# Design review: a minibinder against a Macrococcus virulence factor

The target is a virulence factor from Macrococcus.

Target sequence: MHEVCYAGSSNGGYPGIKAKEDRIQQALNDAKKAEQAFNEAYRMTKELVSFIEGSEWHGEYKESVYNMINIMASFQGDLNGAISEHVEAIDALYQSLSEYDALSITQAVRGVNV

Starting binder sequence: MSELAKVFKDLVEQLKEQAKKLEDELPRDPPPRHHDDDDDDDDEPEHEELLQKALQLVDVIDDAAVAVAVEADELEEVREL

Predicted complex (target, then binder):
Amino acid sequence: MHEVCYAGSSNGGYPGIKAKEDRIQQALNDAKKAEQAFNEAYRMTKELVSFIEGSEWHGEYKESVYNMINIMASFQGDLNGAISEHVEAIDALYQSLSEYDALSITQAVRGVNV
Amino acid sequence: MSELAKVFKDLVEQLKEQAKKLEDELPRDPPPRHHDDDDDDDDEPEHEELLQKALQLVDVIDDAAVAVAVEADELEEVREL
Repeated sequence: MHEVCYAGSSNGGYPGIKAKEDRIQQALNDAKKAEQAFNEAYRMTKELVSFIEGSEWHGEYKESVYNMINIMASFQGDLNGAISEHVEAIDALYQSLSEYDALSITQAVRGVNV
Repeated sequence: MSELAKVFKDLVEQLKEQAKKLEDELPRDPPPRHHDDDDDDDDEPEHEELLQKALQLVDVIDDAAVAVAVEADELEEVREL
């Protein structure tokens, strides 16, 4: 697969804190995409459980497959909470860096140096 | 934070393996062992719909695992700054 190579964007040199802030914001956006994809998978697993429950499929083979899908659903339920907390943790980190950066600018404007 | 992302990446990889096992357990052919003069070959859509849903689920889980790996890598890069 051949990708057209663009010259890198020249966004001038930002301070180290701004570079971390931008990378964390990118990670936050990608974590939200991951959360959306996981939530879609979880919904599909629950739909599969409901499909089997509403079917007339019976037997030991059906019970084995049904049990496996239910274990997956239970695991996905726990992950759903955990990935939401993961996204929130990244968001909190981003907010903390943004507040620190704003405070540094405010201190420079007021001429207060501690 | 990158340690938490590594834990999530590992858990999603475990989910991907569970989905793979599910895919392997689903027969491509309907289970035909019970021919009691029941003409149930019209139930093929139900088995095929189950298989299609399971294959779609595996695809979506794989996409989710890729997305988690991407954000985990980005967090590791921040940690190294």

All structures and binding outcomes here are computed, not measured.

## The two binder helices

Round 1 makes V60→T, E71→D and E74→N in helix 2. Together they are predicted to reduce affinity, so the starting design remains the baseline. T60 keeps valine's contacts, and D71 keeps the hydrogen bond to target H86 while adding one to the backbone of target A31. N74 replaces a like-charge pairing with target D30 by a hydrogen bond, but loses target Q26 and A27, which may outweigh the relief.

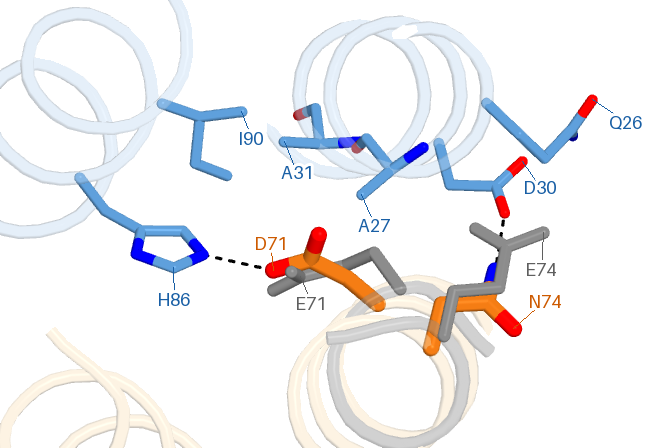
E71→D and E74→N near target Q26, D30, A31 and H86, with old side chains gray, new ones orange and target residues blue. The close-ups each come from a single predicted structure, whose polar contacts are dashed; only those that persist from model to model count as bonds in the text.

Round 2 makes L4→T, L11→G and L15→N in helix 1. The predicted hold on the target is firmer, and this becomes the baseline. T4 still meets target H86, G11 only grazes target F75 and L79, and N15 keeps target F75 and Q76 while giving up F38 and L79. Reduced hydrophobic contact does not explain a gain, and no single mutation can be credited.

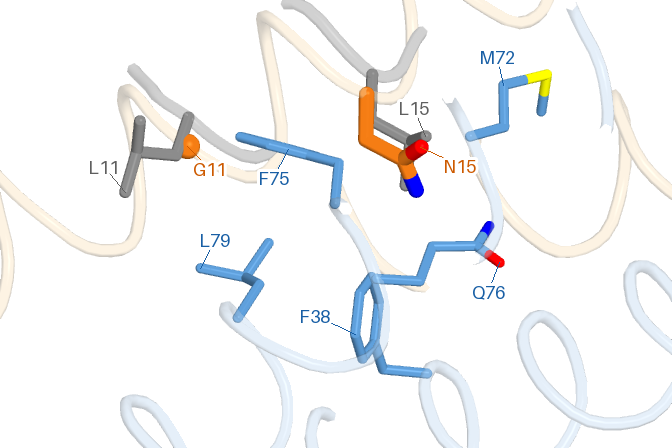
L15→N and L11→G beside target F38, F75, Q76 and L79.

Round 3 combines M1→I at the N-terminus with Q14→R and E25→Q in helix 1. Predicted binding moves sharply downward, and all three are dropped. I1 adds target A89 to methionine's I90 and L93, R14 stays against target F75, and Q25 keeps target M68 and the backbone hydrogen bond to target Y61. These nearly unchanged contacts leave the loss unexplained.

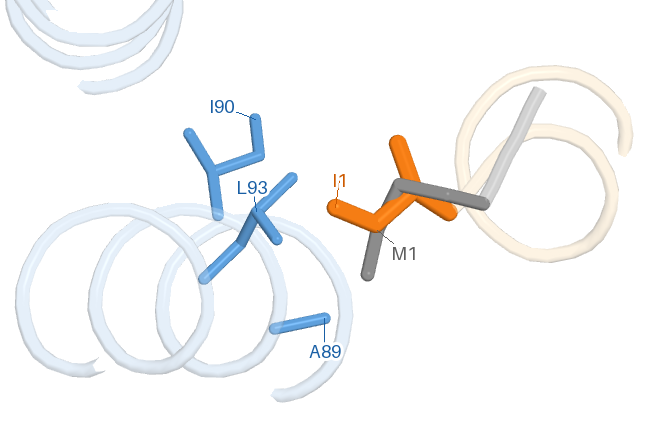
M1→I beside target A89, I90 and L93.

Round 4 pairs Q18→F in helix 1 with E49→A in helix 2. The change is modelled as affinity-reducing and is not kept. Binder Q18 spans target M72 and F75, whereas F18 meets only M72; A49 still touches target F51. A rigid ring may fit position 18 less well than flexible glutamine, though the shorter side chain at 49 could also contribute.

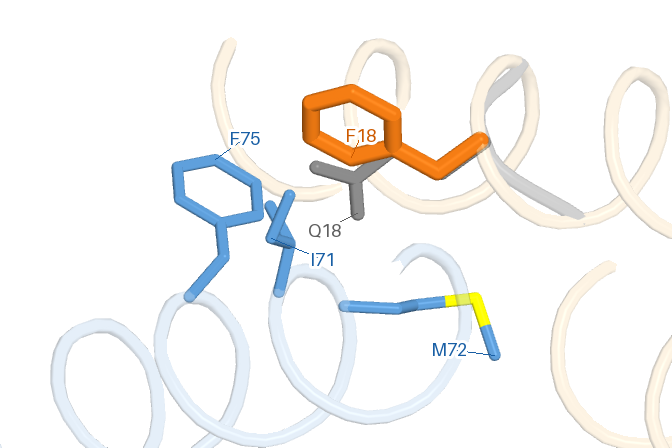
Q18→F beside target I71, M72 and F75.

Round 5 makes E74→L and E77→M in helix 2. The computed hold is looser than that of the baseline, which stays. L74 keeps target Q26 and A27 and removes the negative charge near target D30. M77, however, cannot form glutamate's salt bridge with target R23, a plausible cost.

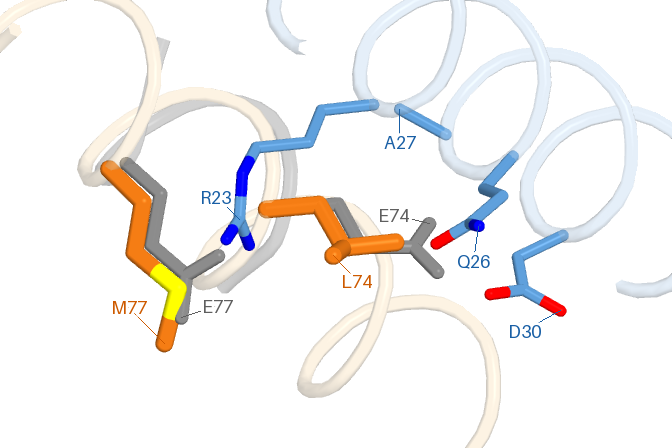
E74→L and E77→M beside target R23, Q26, A27 and D30.

Round 6 places T4→E, G11→F and Q18→W in helix 1. The direction of predicted binding is steeply downward, and none is retained. E4 largely leaves target H86. F11 reaches target F38, F75, Q76 and L79, while W18 exchanges target F75 for M68 and I71. Binder Q14 and N15 also lose target F75, suggesting that the large rings displace their neighbors from it.

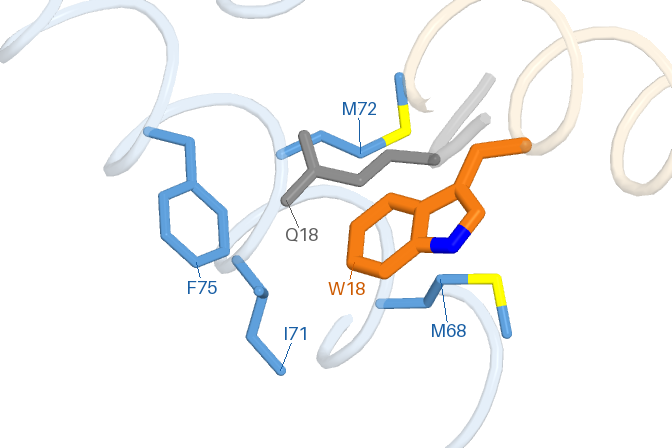
Q18→W beside target M68, I71, M72 and F75.

Round 7 makes K53→W and L75→M in helix 2. The pair is expected to lower affinity and is set aside. W53 lies against target E47, L48 and F51 but lacks lysine's salt bridge to E47. M75 keeps target A27 and loses I90, and binder L57 loses target M44 and T45. Either the missing charge pair or the poorer packing could be responsible.

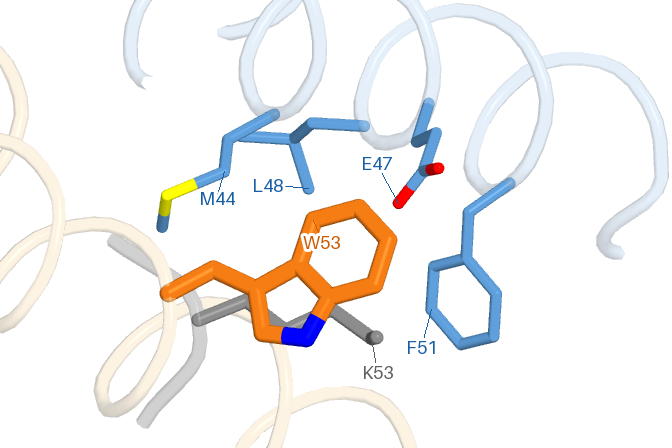
K53→W beside target M44, E47, L48 and F51.

Round 8 pairs M1→L at the N-terminus with E74→N in helix 2. The modelled hold is far looser, so the baseline stands. L1 adds target H86 and A89. N74 hydrogen-bonds to target D30 but leaves Q26, and target I90 loses binder L75 while gaining binder E71. This mixed exchange does not clearly account for so large a drop.

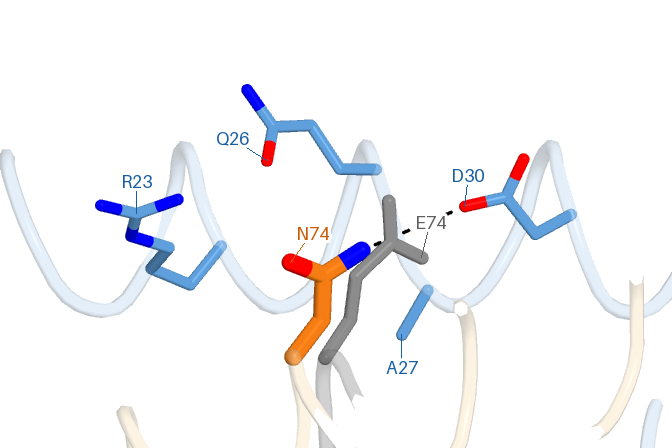
E74→N beside target R23, Q26, A27 and D30.

## Around target F75, F51 and Y61

Round 9 makes Q14→L and N15→E in helix 1. Predicted binding goes down, and neither is carried forward. L14 rests on target F75 as glutamine does. E15 adds target M72 and a hydrogen bond to Q76, while binder F8 trades target H86 for L79. Placing a carboxylate in this largely nonpolar patch may cost more than the bond returns.

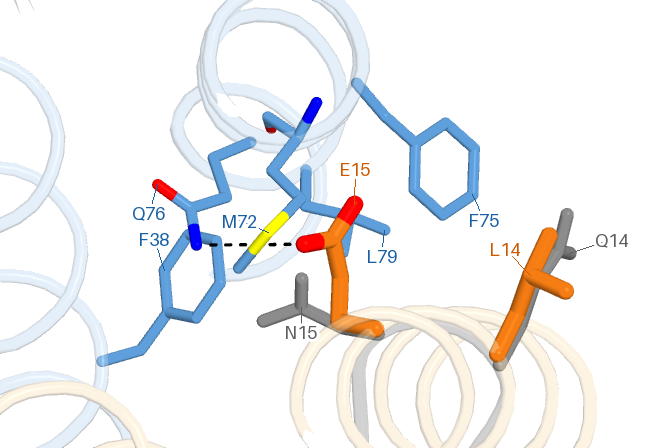
N15→E and Q14→L beside target M72, F75, Q76 and L79.

Round 10 makes T4→K and N15→Y in helix 1. The variant is predicted to reduce affinity greatly and is discarded. K4 loses threonine's steady contact with target H86. Y15 spreads across target F38, M72, F75, Q76 and L79 and hydrogen-bonds to Q76, but binder Q18 loses target M72. Crowding at position 15 and the lost contact at position 4 are both possible causes.

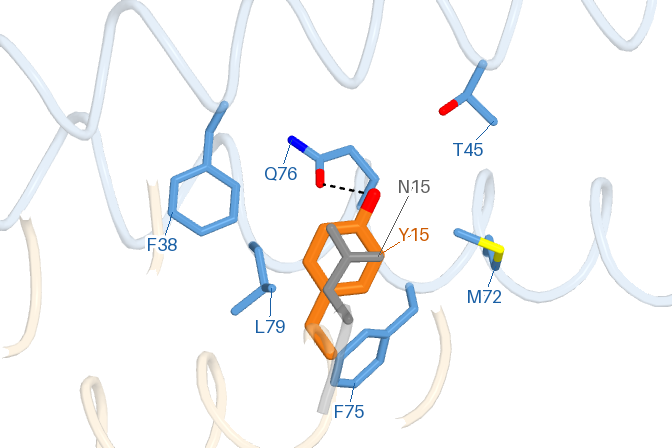
N15→Y among target F38, M72, F75, Q76 and L79.

Round 11 pairs G11→N in helix 1 with L50→V in helix 2. The predicted hold is neither firmer nor looser, and the baseline is unchanged. N11 restores contact with target F75 and L79, and V50 meets the same target residues as leucine: L48, F51, I52 and W57. Both mutations appear tolerated, unless their effects cancel.

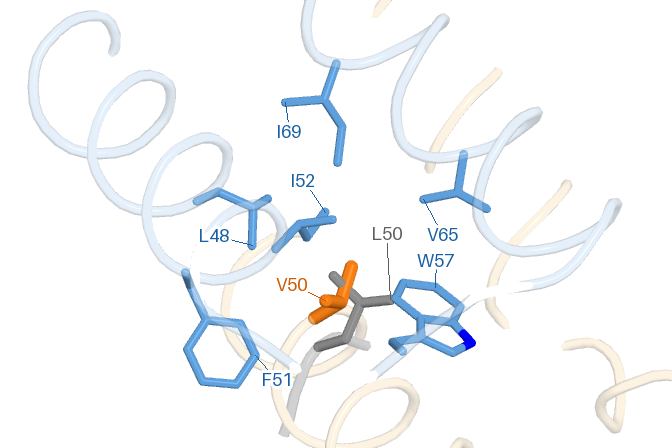
L50→V beside target L48, F51, I52 and W57.

Round 12 makes V12→G in helix 1 and D29→K in the loop between the helices. Predicted binding moves upward, and both join the baseline. Position 12 hardly reaches the target in either form. Binder D29 has no stable partner, whereas K29 lies against target Y61 and forms a backbone hydrogen bond to it, as binder P27 leaves that ring. Binder F8, V68 and V78 gain target L79, F38 and K20, respectively. The loop contact may help, as may a subtle resettling of the helices, but the mutations are not tested separately.

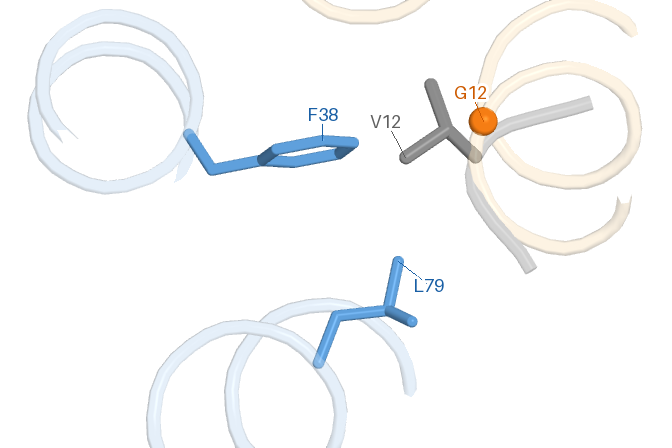
V12→G near target F38 and L79.

## The middle of the interface and its flanks

Round 13 makes K29→H in the loop and V60→K in helix 2. The computed effect is strongly affinity-reducing, and the baseline stays. H29 preserves both interactions with target Y61. K60 forms a salt bridge with target E40 and touches A37, but abandons valine's partners A41 and M44. The whole pose shifts and binder M1 loses target A89 and I90, suggesting that a long, charged side chain fits poorly at 60.

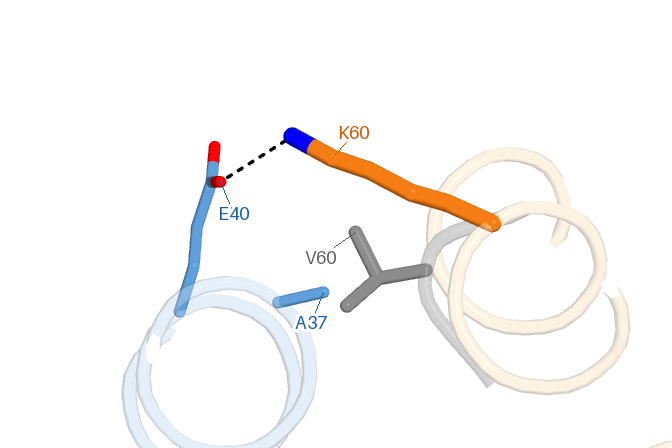
V60→K beside target A37 and E40, with the old binder overlaid on the new pose.

Round 14 makes L50→F and E74→N in helix 2. Against the baseline, the predicted hold is looser, and both are dropped. F50 keeps leucine's partners and extends to target V65 and I69, while binder L26 loses target V65 and binder E25 loses its backbone bond to target Y61. N74 again bonds to target D30 while leaving Q26 and A27. Since N74 appears in other losing variants, F50 cannot be singled out.

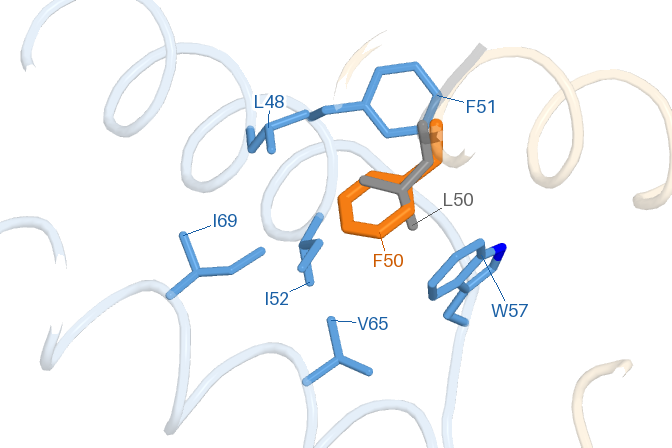
L50→F among target L48, F51, I52, W57, V65 and I69.

Round 15 combines N15→M in helix 1 with K53→W and A67→Q in helix 2. Expected binding falls sharply, and none is kept. In the baseline, N15 hydrogen-bonds to target Q76, K53 touches target L48, and A67 sits against target A34. The variant cannot be placed reliably on the target, so its contacts are unknown and any crowding by the larger side chains is conjecture.

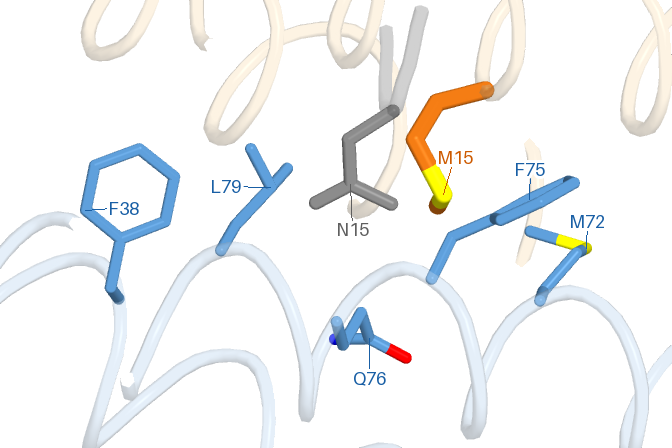
N15→M with target F38, M72, F75, Q76 and L79.

Round 16 makes V68→Q and E71→D in helix 2. The pair is predicted to cut affinity substantially and is not adopted. Binder V68 rests against target F38, which the polar Q68 only brushes. The shorter D71 keeps target A31 and the hydrogen bond to H86, but no longer packs against target D30 or H86. The salt bridge from binder E77 to target R23 also disappears, so this stretch of helix seems less well seated.

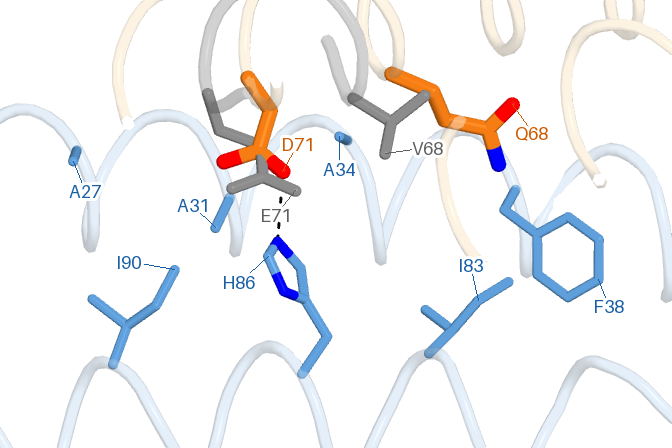
E71→D and V68→Q beside target A31, A34, F38, I83 and H86.

Round 17 combines M1→F at the N-terminus with V60→I and E77→Q in helix 2. The modelled hold is much looser, and the baseline stands. Before mutation, M1 meets target A89, I90 and L93, V60 meets target E40, A41 and M44, and E77 pairs with target R23. Neutral glutamine cannot make that salt bridge, but without a dependable model of the complex the cause remains open.

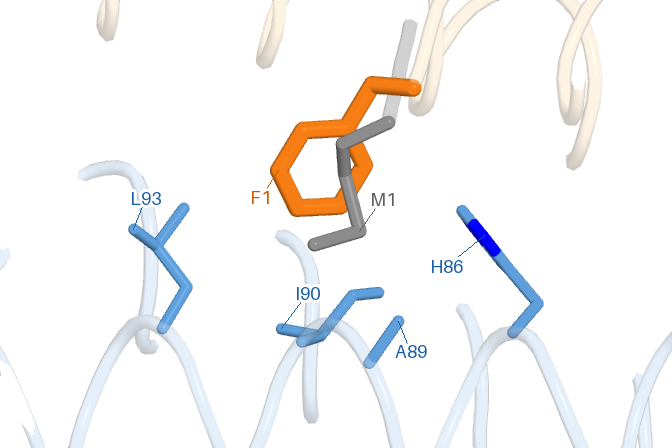
M1→F with target H86, A89, I90 and L93.

Round 18 makes N15→Q and E25→P in helix 1 and A64→V in helix 2. Predicted binding heads far downward, and all three are dropped. Q15 leaves target F75 and Q76 and hydrogen-bonds to the backbone of target M72. P25 loses target M68 and the backbone bond to Y61, and proline may also distort the helix. V64 keeps alanine's partners, target A37 and F38, although nearby binder V60 loses target E40.

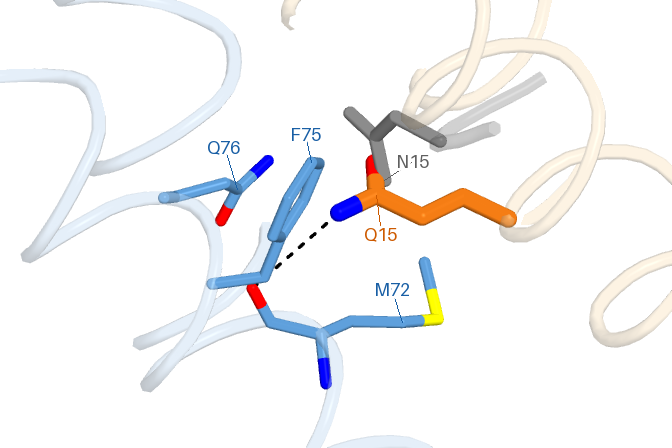
N15→Q beside target M72, F75 and Q76, with the old binder overlaid on the new pose.

## The whole interface

The best design is the baseline from round 12, carrying L4→T, L11→G, V12→G, L15→N and D29→K. It is predicted to bind far better than the start, and its interface is modelled with confidence.

Final binder sequence: MSETAKVFKDGGEQNKEQAKKLEDELPRKPPPRHHDDDDDDDDEPEHEELLQKALQLVDVIDDAAVAVAVEADELEEVREL

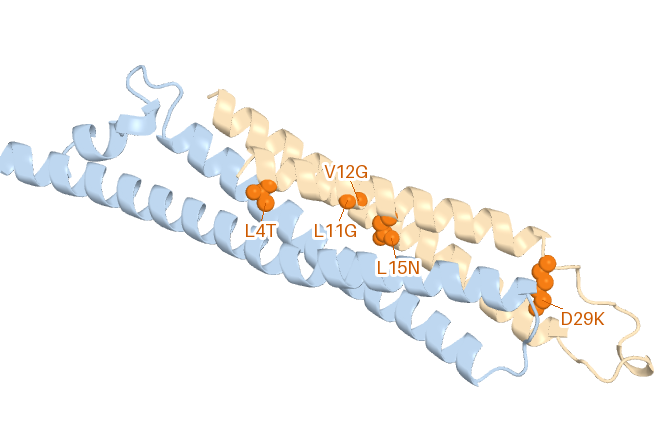
The final complex, with the target pale blue, the binder pale orange and side chains that differ from the start as orange spheres.

The predictions favor two helices laid along a largely nonpolar target surface. Binder M1 and F8 cover the target helix from L79 to L93, L50 occupies the patch around target F51 and W57, and L57, V60, A64, A67, V68, L75 and V78 continue an aliphatic stripe along helix 2. Several of these are never mutated, so their importance is inferred from contacts alone. Valine appears acceptable at 50.

Facing target F75, the predictions favor small or polar binder residues: glycine or asparagine at 11, asparagine at 15, and glutamine at 14 and 18, with threonine at 4 and glycine at 12 on the same helix. They also favor keeping the backbone bonds from binder E25, L26 and K29 to target Y61, and glutamates at 71, 74 and 77 facing target H86, Q26 and R23. Binder E74 lies near a like charge, yet every variant that replaces it fares worse.

The predictions disfavor variants with large aromatics at 11, 15, 18 or 53, polar residues at 60 or 68, or proline at 25. Each of these is seen only alongside other mutations, so the individual cautions are tentative. Overall, they favor preserving the existing fit over enlarging a side chain to reach more of the target.